# Shaping a minibinder against a BrnT family toxin

The target is a bacterial toxin of the BrnT family, and the sequence used here may be just one domain of it. Its binding site combines an exposed, leucine-rich strand, the adjoining face of the sheet, and nearby helices and loops.

Target sequence: MLNLNKITGFDWDAGNSRKSEEKHGVSQAEAEQVFFNDPLLLLLDDKHSRKETRYHAYGKTNDGRKLHITFTLRETDTRIRVISARDMHRKEKMIYDKA

We start from a 77-residue minibinder that meets this site with two helices and a small sheet, whose first strand pairs with the target's exposed strand.

Starting binder: SKKKKSAEDAEEEEQDPEYQEWSEDNMMAQADYIRENGKNLPPGVKRIKAVRVDGKGRVLSVMYITEDGEIIQELFQ

All structures and effects on binding described here come from computation, and none has been measured. Each step makes one or two replacements in the working design, meaning the best binder so far.

## The strand edge and the first helix

Arg52, on the binder's first strand, rests against target Leu42. How does Arg52→Gln fare compared with the starting design?

Result: It is predicted to fare better, and it becomes the working design. Gln52 keeps the Leu42 contact, reaches target Met1 and Leu2, and hydrogen-bonds to the Leu2 backbone. A shorter, uncharged side chain may let the target's N-terminus settle against the binder.

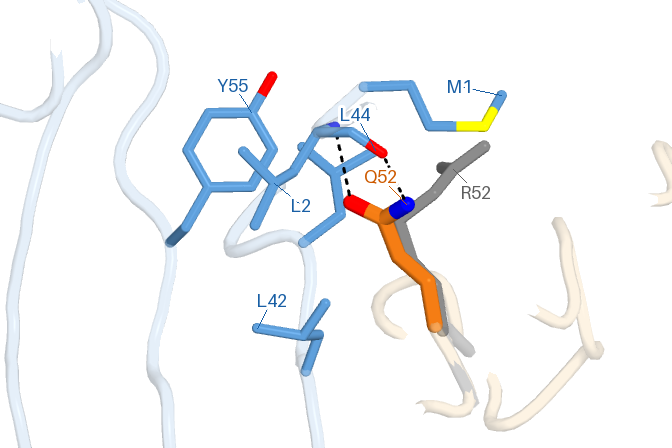
Arg52→Gln, with the old side chain in gray, the new one in orange, and target Met1, Leu2, Leu42, Leu44 and Tyr55 in blue. Only one of the repeated predictions is pictured each time, with dashes for its possible hydrogen bonds; only those that persist from model to model count as bonds in the text.

The next step pairs Ala10→Val with Lys49→Arg. Ala10, in the first helix, only grazes target Arg54, Thr70 and Ile83. Lys49, on the first strand, touches target Leu4 and hydrogen-bonds to the backbone of Phe35, Phe36, Asn37 and Leu40. Should this pair go into affinity maturation?

Result: Yes; it seems to boost predicted binding, and both replacements are kept. Val10 sits against target Thr70 and Ser84, while Arg49 trades the hydrogen bond to target Phe36 for packing against it. Closer packing may explain the gain, but we cannot apportion the credit.

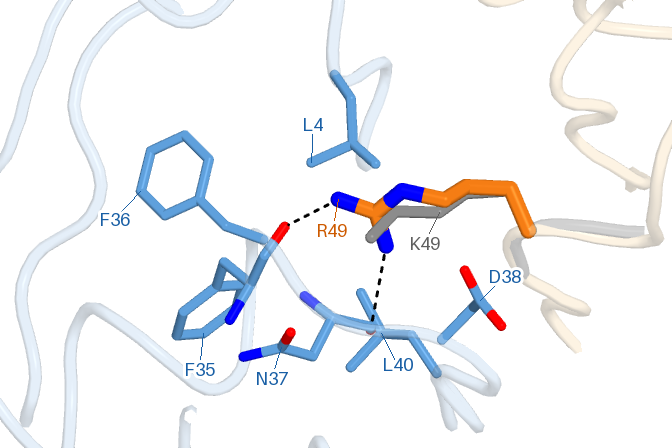
Lys49→Arg beside target Leu4, Phe35, Phe36, Asn37, Asp38 and Leu40.

## The second helix and its flanks

Met27, in the binder's second helix, nestles among target Leu41, Tyr58, Glu92, Ile95 and Tyr96. Is Met27→Trp an upgrade or a downgrade?

Result: A predicted downgrade, so methionine stays. Trp27 hydrogen-bonds to target Tyr58 and lies across the target's sheet, but leaves Glu92, Ile95 and Tyr96 behind. The rigid ring probably cannot fit where flexible methionine bridges sheet and helix.

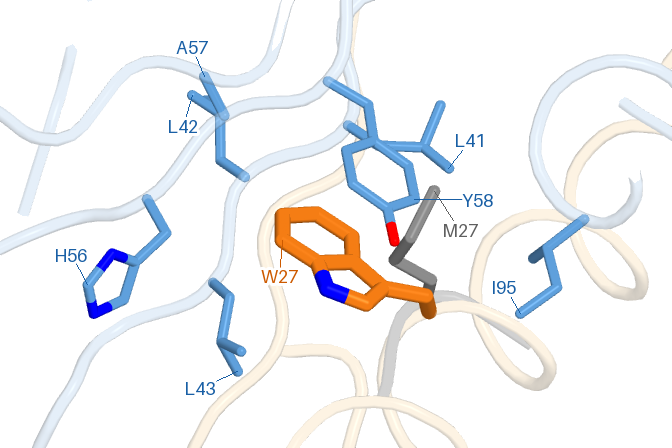
Met27→Trp with target Leu41, Leu42, Leu43, His56, Ala57, Tyr58 and Ile95.

One turn along, binder Ala31 touches target Ala99. How does Ala31→Leu compare with the working design?

Result: It fares far worse in the prediction and is dropped. Leu31 reaches target Leu41 and Ile95 as well as Ala99, but binder Tyr19 loses its hydrogen bond to target Asp45 and its contact with Lys47. Extra bulk at such a close approach may shift the whole helix.

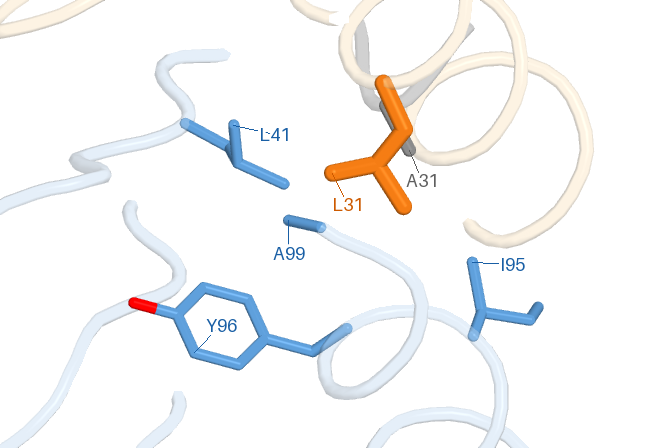
Ala31→Leu among target Leu41, Ile95, Tyr96 and Ala99.

Arg47, on the binder's first strand, forms a salt bridge with target Asp38, while Ser61, on the second strand, just brushes target Met1. Should Arg47→His and Ser61→Tyr go forward together?

Result: No; they are predicted to undermine binding severely. His47 offers target Asp38 a hydrogen bond in place of the salt bridge, and Tyr61 bonds to the backbone of target Leu2. The cause could be the lost charge pairing, crowding near the target's N-terminus, or both.

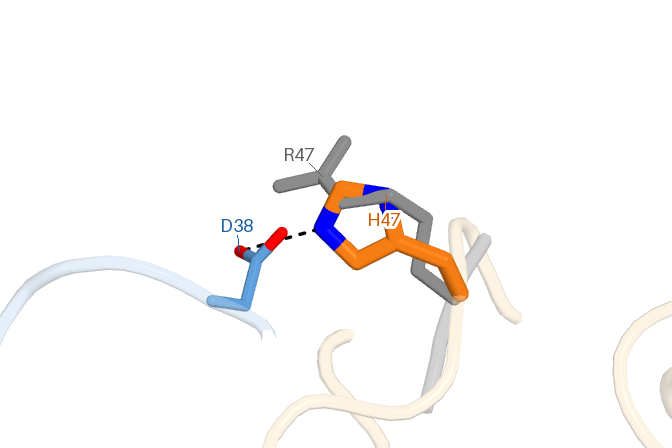
Arg47→His next to target Asp38.

In the first helix, binder Glu14 forms a salt bridge with target Arg86 and hydrogen bonds with His68 and His89. Would you call Glu14→His an upgrade or a downgrade?

Result: A large downgrade in computed binding, and we keep glutamate. His14 finds no lasting contact, and neighboring Glu13 loses its salt bridge to target Arg50. Histidine seems a poor match for this basic patch, giving up the old interactions without supplying its own.

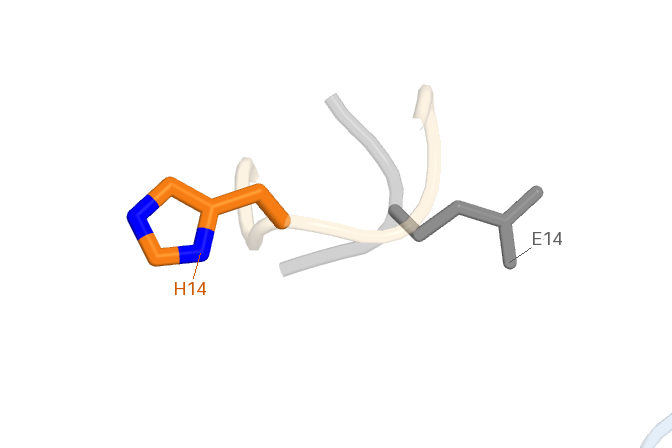
Glu14→His, with the old binder overlaid on the new pose and no target residue near enough to draw.

Back in the second helix, binder Met28 leans on target Ile95. How does Met28→Ile fare?

Result: About equally, by prediction, so the working design is unchanged. Ile28 touches the same target residue, which suggests that either hydrophobic side chain can serve here.

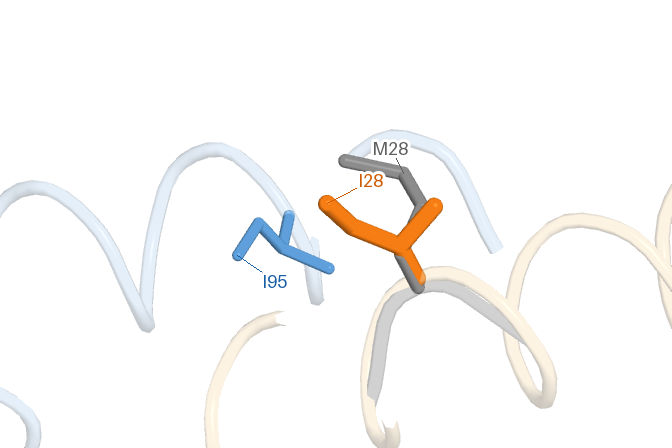
Met28→Ile beside target Ile95.

This step combines Ile34→Tyr with Ile71→Val. Ile34, in the second helix, touches target Ala99. Ile71, on the third strand, lies against target Leu4 and Asn5, its backbone bonding to the latter. Does the pair belong in the next round?

Result: No; modelled binding is far worse. Tyr34 adds contacts with target Pro39 and Leu41 and bonds to the Leu40 backbone, while binder Arg49 loses its own backbone bond to that residue. Val71 lets go of target Leu4. The tyrosine may be intruding on the strand pairing, although neither replacement is tested alone.

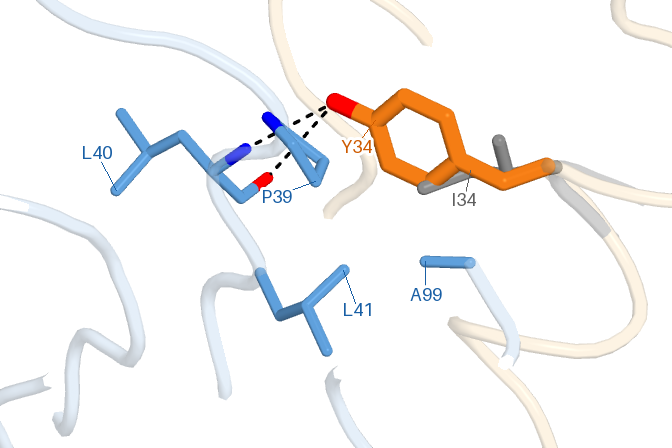
Ile34→Tyr with target Pro39, Leu40, Leu41 and Ala99.

Consider again binder Met27, lodged between target Tyr58 and Ile95, and binder Ser61, at the fringe of target Met1. Is Met27→Phe with Ser61→Trp an upgrade or a downgrade?

Result: A steep predicted downgrade, and neither is kept. Phe27 retains methionine's partners, while Trp61 bonds to the target's Leu2 backbone and presses on Leu4 and Leu42. Farther off, binder Glu13 loses its bridge to target Arg50. Both pairs with a large ring at position 61 fare badly, which suggests crowding there without clearing Phe27.

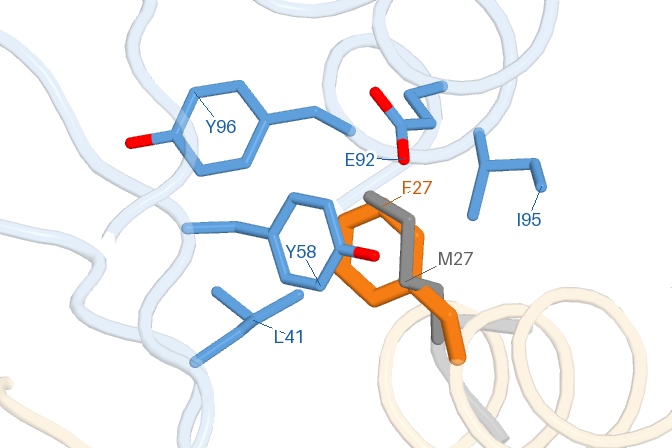
Met27→Phe among target Leu41, Tyr58, Glu92, Ile95 and Tyr96.

## Polar positions around the interface

Binder Gln52 now touches target Met1 and Leu42 and bonds to the Leu2 backbone. How does Gln52→Leu fare against the working design?

Result: It is predicted to do about as well, and glutamine stays. Leu52 gives up the hydrogen bond but adds contacts with target Leu43 and Tyr55. Hydrophobic packing may compensate, or the earlier gain may have come mostly from removing arginine.

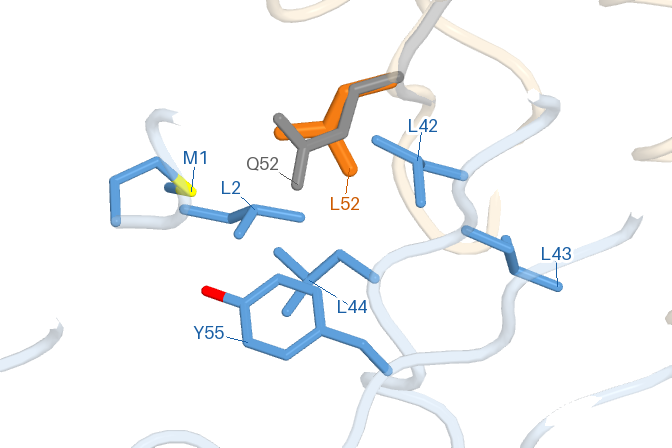
Gln52→Leu with target Met1, Leu2, Leu42, Leu43, Leu44 and Tyr55.

Glu24, in the binder's second helix, lies against target Lys91 and Ile95, and binder Ile71 still meets target Leu4 and Asn5. Should Glu24→Tyr and Ile71→Gln go into affinity maturation?

Result: Yes; binding is expected to improve, and both join the working design. Tyr24 spreads over target Lys91, Glu92 and Ile95, whereas Gln71 scarcely reaches target Asn5. An aromatic ring covering the nonpolar parts of those helix side chains is a plausible benefit, but the evidence supports only the pair.

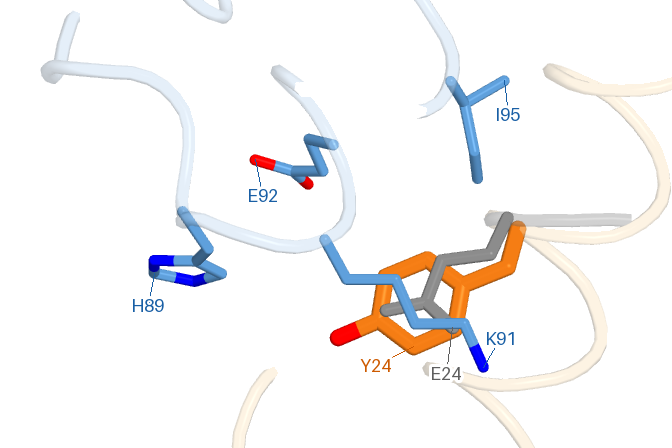
Glu24→Tyr near target His89, Lys91, Glu92 and Ile95.

Binder Arg49 bonds to the backbone of target Phe35, Asn37 and Leu40 and rests on Phe36 and Asp38. Leu60, on the binder's second strand, touches target Leu44. Is Arg49→Met with Leu60→Arg a move up or down?

Result: Neither; the prediction is a sideways move, which we leave aside. Met49 keeps the packing and the backbone pairing with target Leu40 but loses the other hydrogen bonds. Arg60 contacts target Met1 instead of Leu44. Unless the effects cancel, a long side chain at position 49 may suffice without a charge.

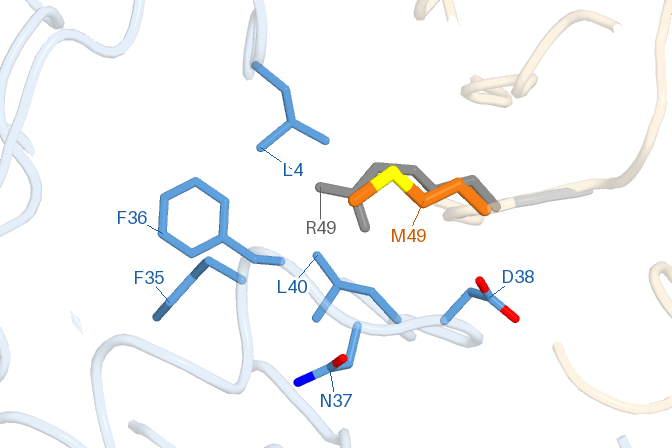
Arg49→Met beside target Leu4, Phe35, Phe36, Asn37, Asp38 and Leu40.

In the first helix, binder Ala7 skims target Lys19 and Ile83, while binder Glu14 engages target His68 and Arg86. How do Ala7→Lys and Glu14→Leu fare together?

Result: About equally in computed binding, so neither is adopted. Lys7 hardly reaches target Lys19, and Leu14 rests on target His68 with no salt bridge. That bridge therefore looks dispensable, at least in this pair. Leucine may supply packing that histidine does not.

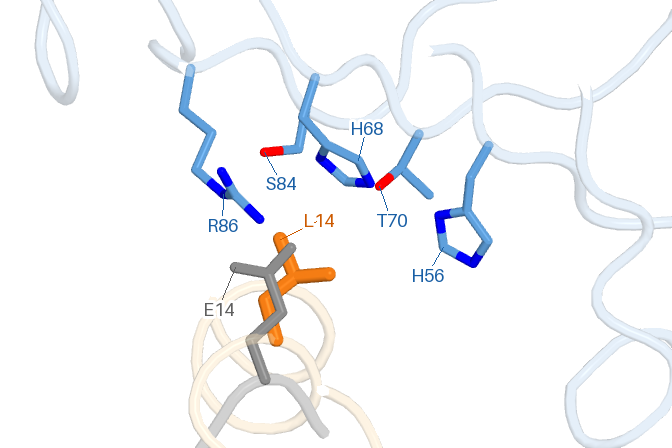
Glu14→Leu with target His56, His68, Thr70, Ser84 and Arg86.

## The paired strands and the helices beside them

Binder Val53 pairs its backbone with target Leu42 and Leu44 and touches Leu43. Gly55, in the following binder loop, bonds through its backbone to target Leu44 and Asp46. Should Val53→Leu and Gly55→Arg be carried forward?

Result: No; predicted binding suffers greatly. Arg55 gains a salt bridge to target Asp46, but Leu53 has no stable contact, and the backbone bonds at both positions vanish. This end of the strand pairing appears to peel away, and either replacement could be responsible.

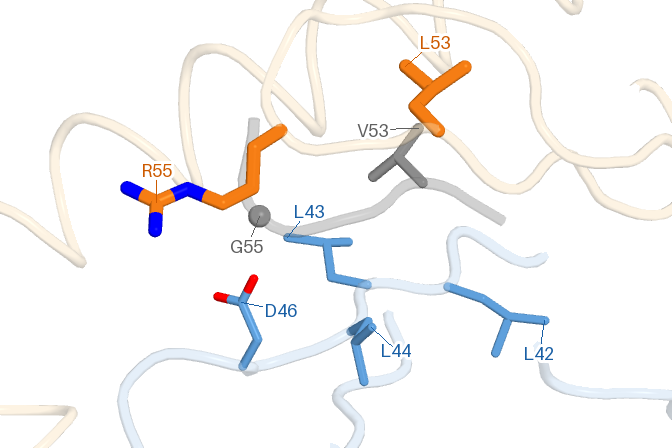
Val53→Leu and Gly55→Arg with target Leu42, Leu43, Leu44 and Asp46.

This step returns to binder Ile34, which meets target Ala99 from the second helix. Is Ile34→Thr an upgrade or a downgrade?

Result: A downgrade, as modelled, so isoleucine stays. Thr34 still touches target Ala99, and the contacts offer no clear explanation. A smaller, more polar side chain may cover this hydrophobic spot less well.

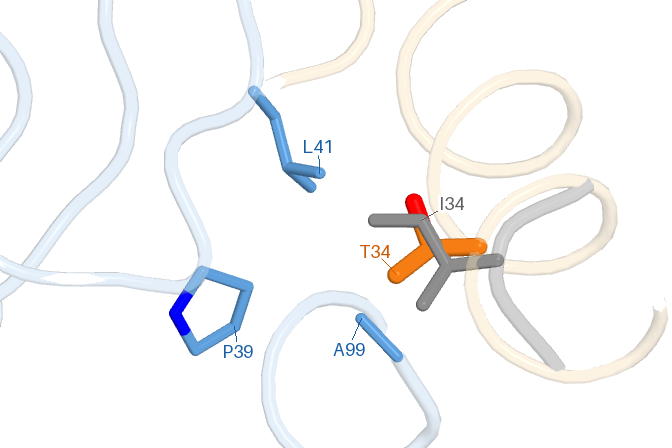
Ile34→Thr near target Pro39, Leu41 and Ala99.

Binder Ala7 makes only glancing contact with target Lys19 and Ile83. How does Ala7→Trp fare?

Result: About the same in the prediction, and alanine remains. Trp7 settles on target Ile83, while binder Glu13 and Glu14 lose their links to target Arg50 and His68, respectively. The position seems to have room for bulk but little to gain from it.

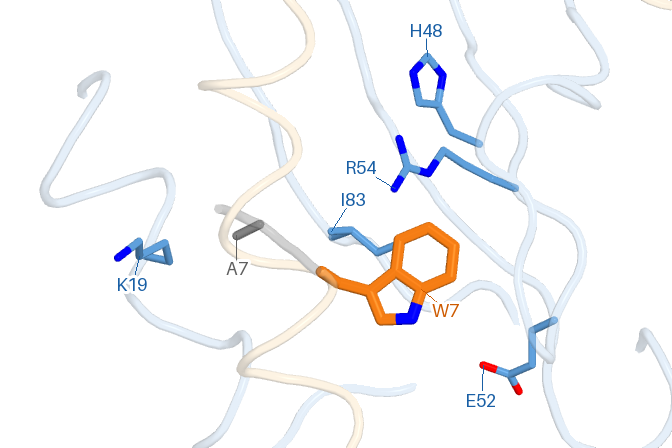
Ala7→Trp with target Lys19, His48, Glu52, Arg54 and Ile83.

Val51, midway along the binder's first strand, pairs its backbone with target Leu40 and Leu42. Should Val51→Phe enter the working design?

Result: No; it is expected to weaken binding sharply. Phe51 keeps the same backbone bonds, so its contacts do not explain the loss. Valine favors strand geometry, and a large ring might disturb the binder's own packing.

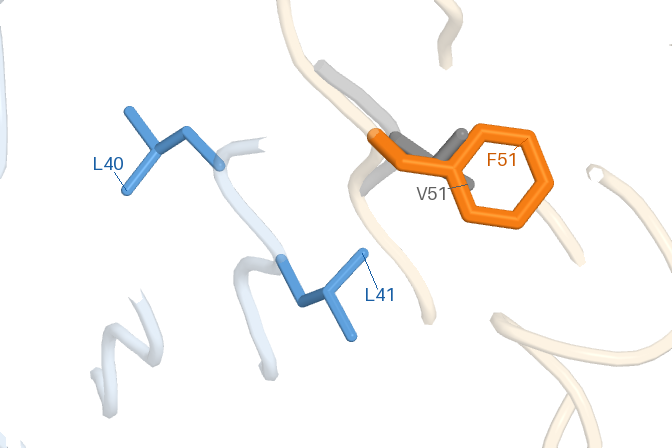
Val51→Phe beside target Leu40 and Leu41.

From the second helix, binder Gln30 touches target Leu41 and hydrogen-bonds to the Leu42 backbone. Is Gln30→Met an upgrade or a downgrade?

Result: A predicted upgrade, and we keep it. Met30 gives up the hydrogen bond and lies against both target Leu41 and Leu42. A flexible, nonpolar side chain probably suits this leucine-rich surface better than an amide, which is costly to take out of water.

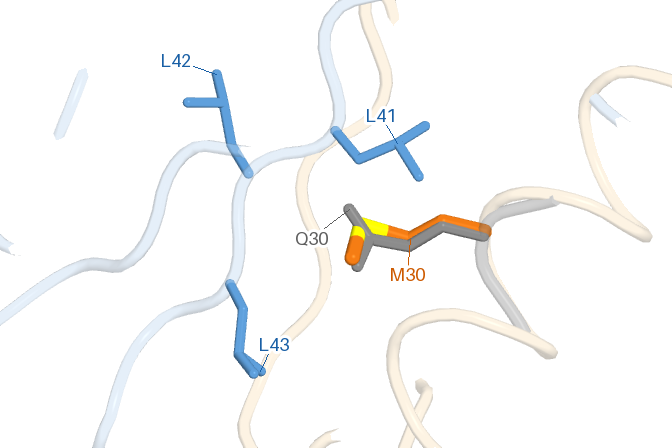
Gln30→Met against target Leu41, Leu42 and Leu43.

## The whole interface

The best design carries Ala10→Val, Glu24→Tyr, Gln30→Met, Lys49→Arg, Arg52→Gln and Ile71→Gln. It is predicted to bind far better than the starting binder, and its interface is modelled with confidence.

Final binder: SKKKKSAEDVEEEEQDPEYQEWSYDNMMAMADYIRENGKNLPPGVKRIRAVQVDGKGRVLSVMYITEDGEQIQELFQ

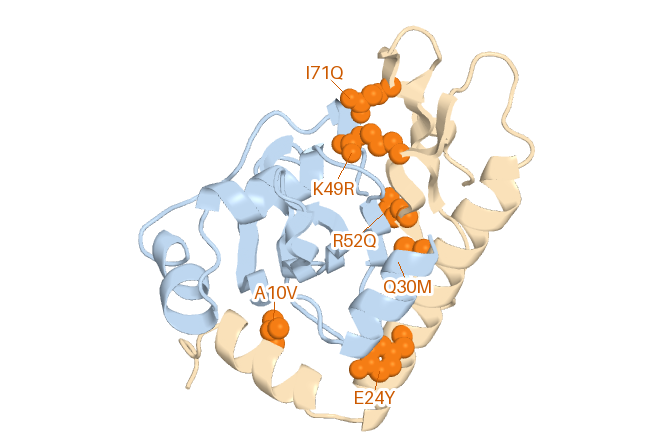
The final complex, with the target in pale blue, the binder in pale orange, and side chains that differ from the start as orange spheres.

So what does this target want from a binder? The predictions favor intact backbone pairing from binder positions 49, 51, 53 and 55 to target Leu40, Leu42 and Leu44, with valines at 51 and 53 and glycine at 55. At position 52 they prefer uncharged glutamine or leucine to arginine.

Along the second helix, they favor hydrophobic side chains sized to fit: methionine at 27 and 30, methionine or isoleucine at 28, alanine at 31 and isoleucine at 34. Binder Tyr24 with Gln71, and Val10 with Arg49, are supported only as pairs. Binder Tyr19 and Trp22 cover target Asp45 and Lys47, but neither is varied. Around this core, the first helix's acidic residues meet target Lys23, Arg50, Arg54 and Arg86, and binder Arg47 meets target Asp38, though not every salt bridge appears essential.

The predictions argue against histidine at 14, tryptophan at 27, leucine at 31, threonine at 34 and phenylalanine at 51. Less certainly, because these come only in pairs, they disfavor aromatic rings at 34 and 61. Above all, they favor added packing only where it leaves the paired strands and the close fit of the second helix undisturbed.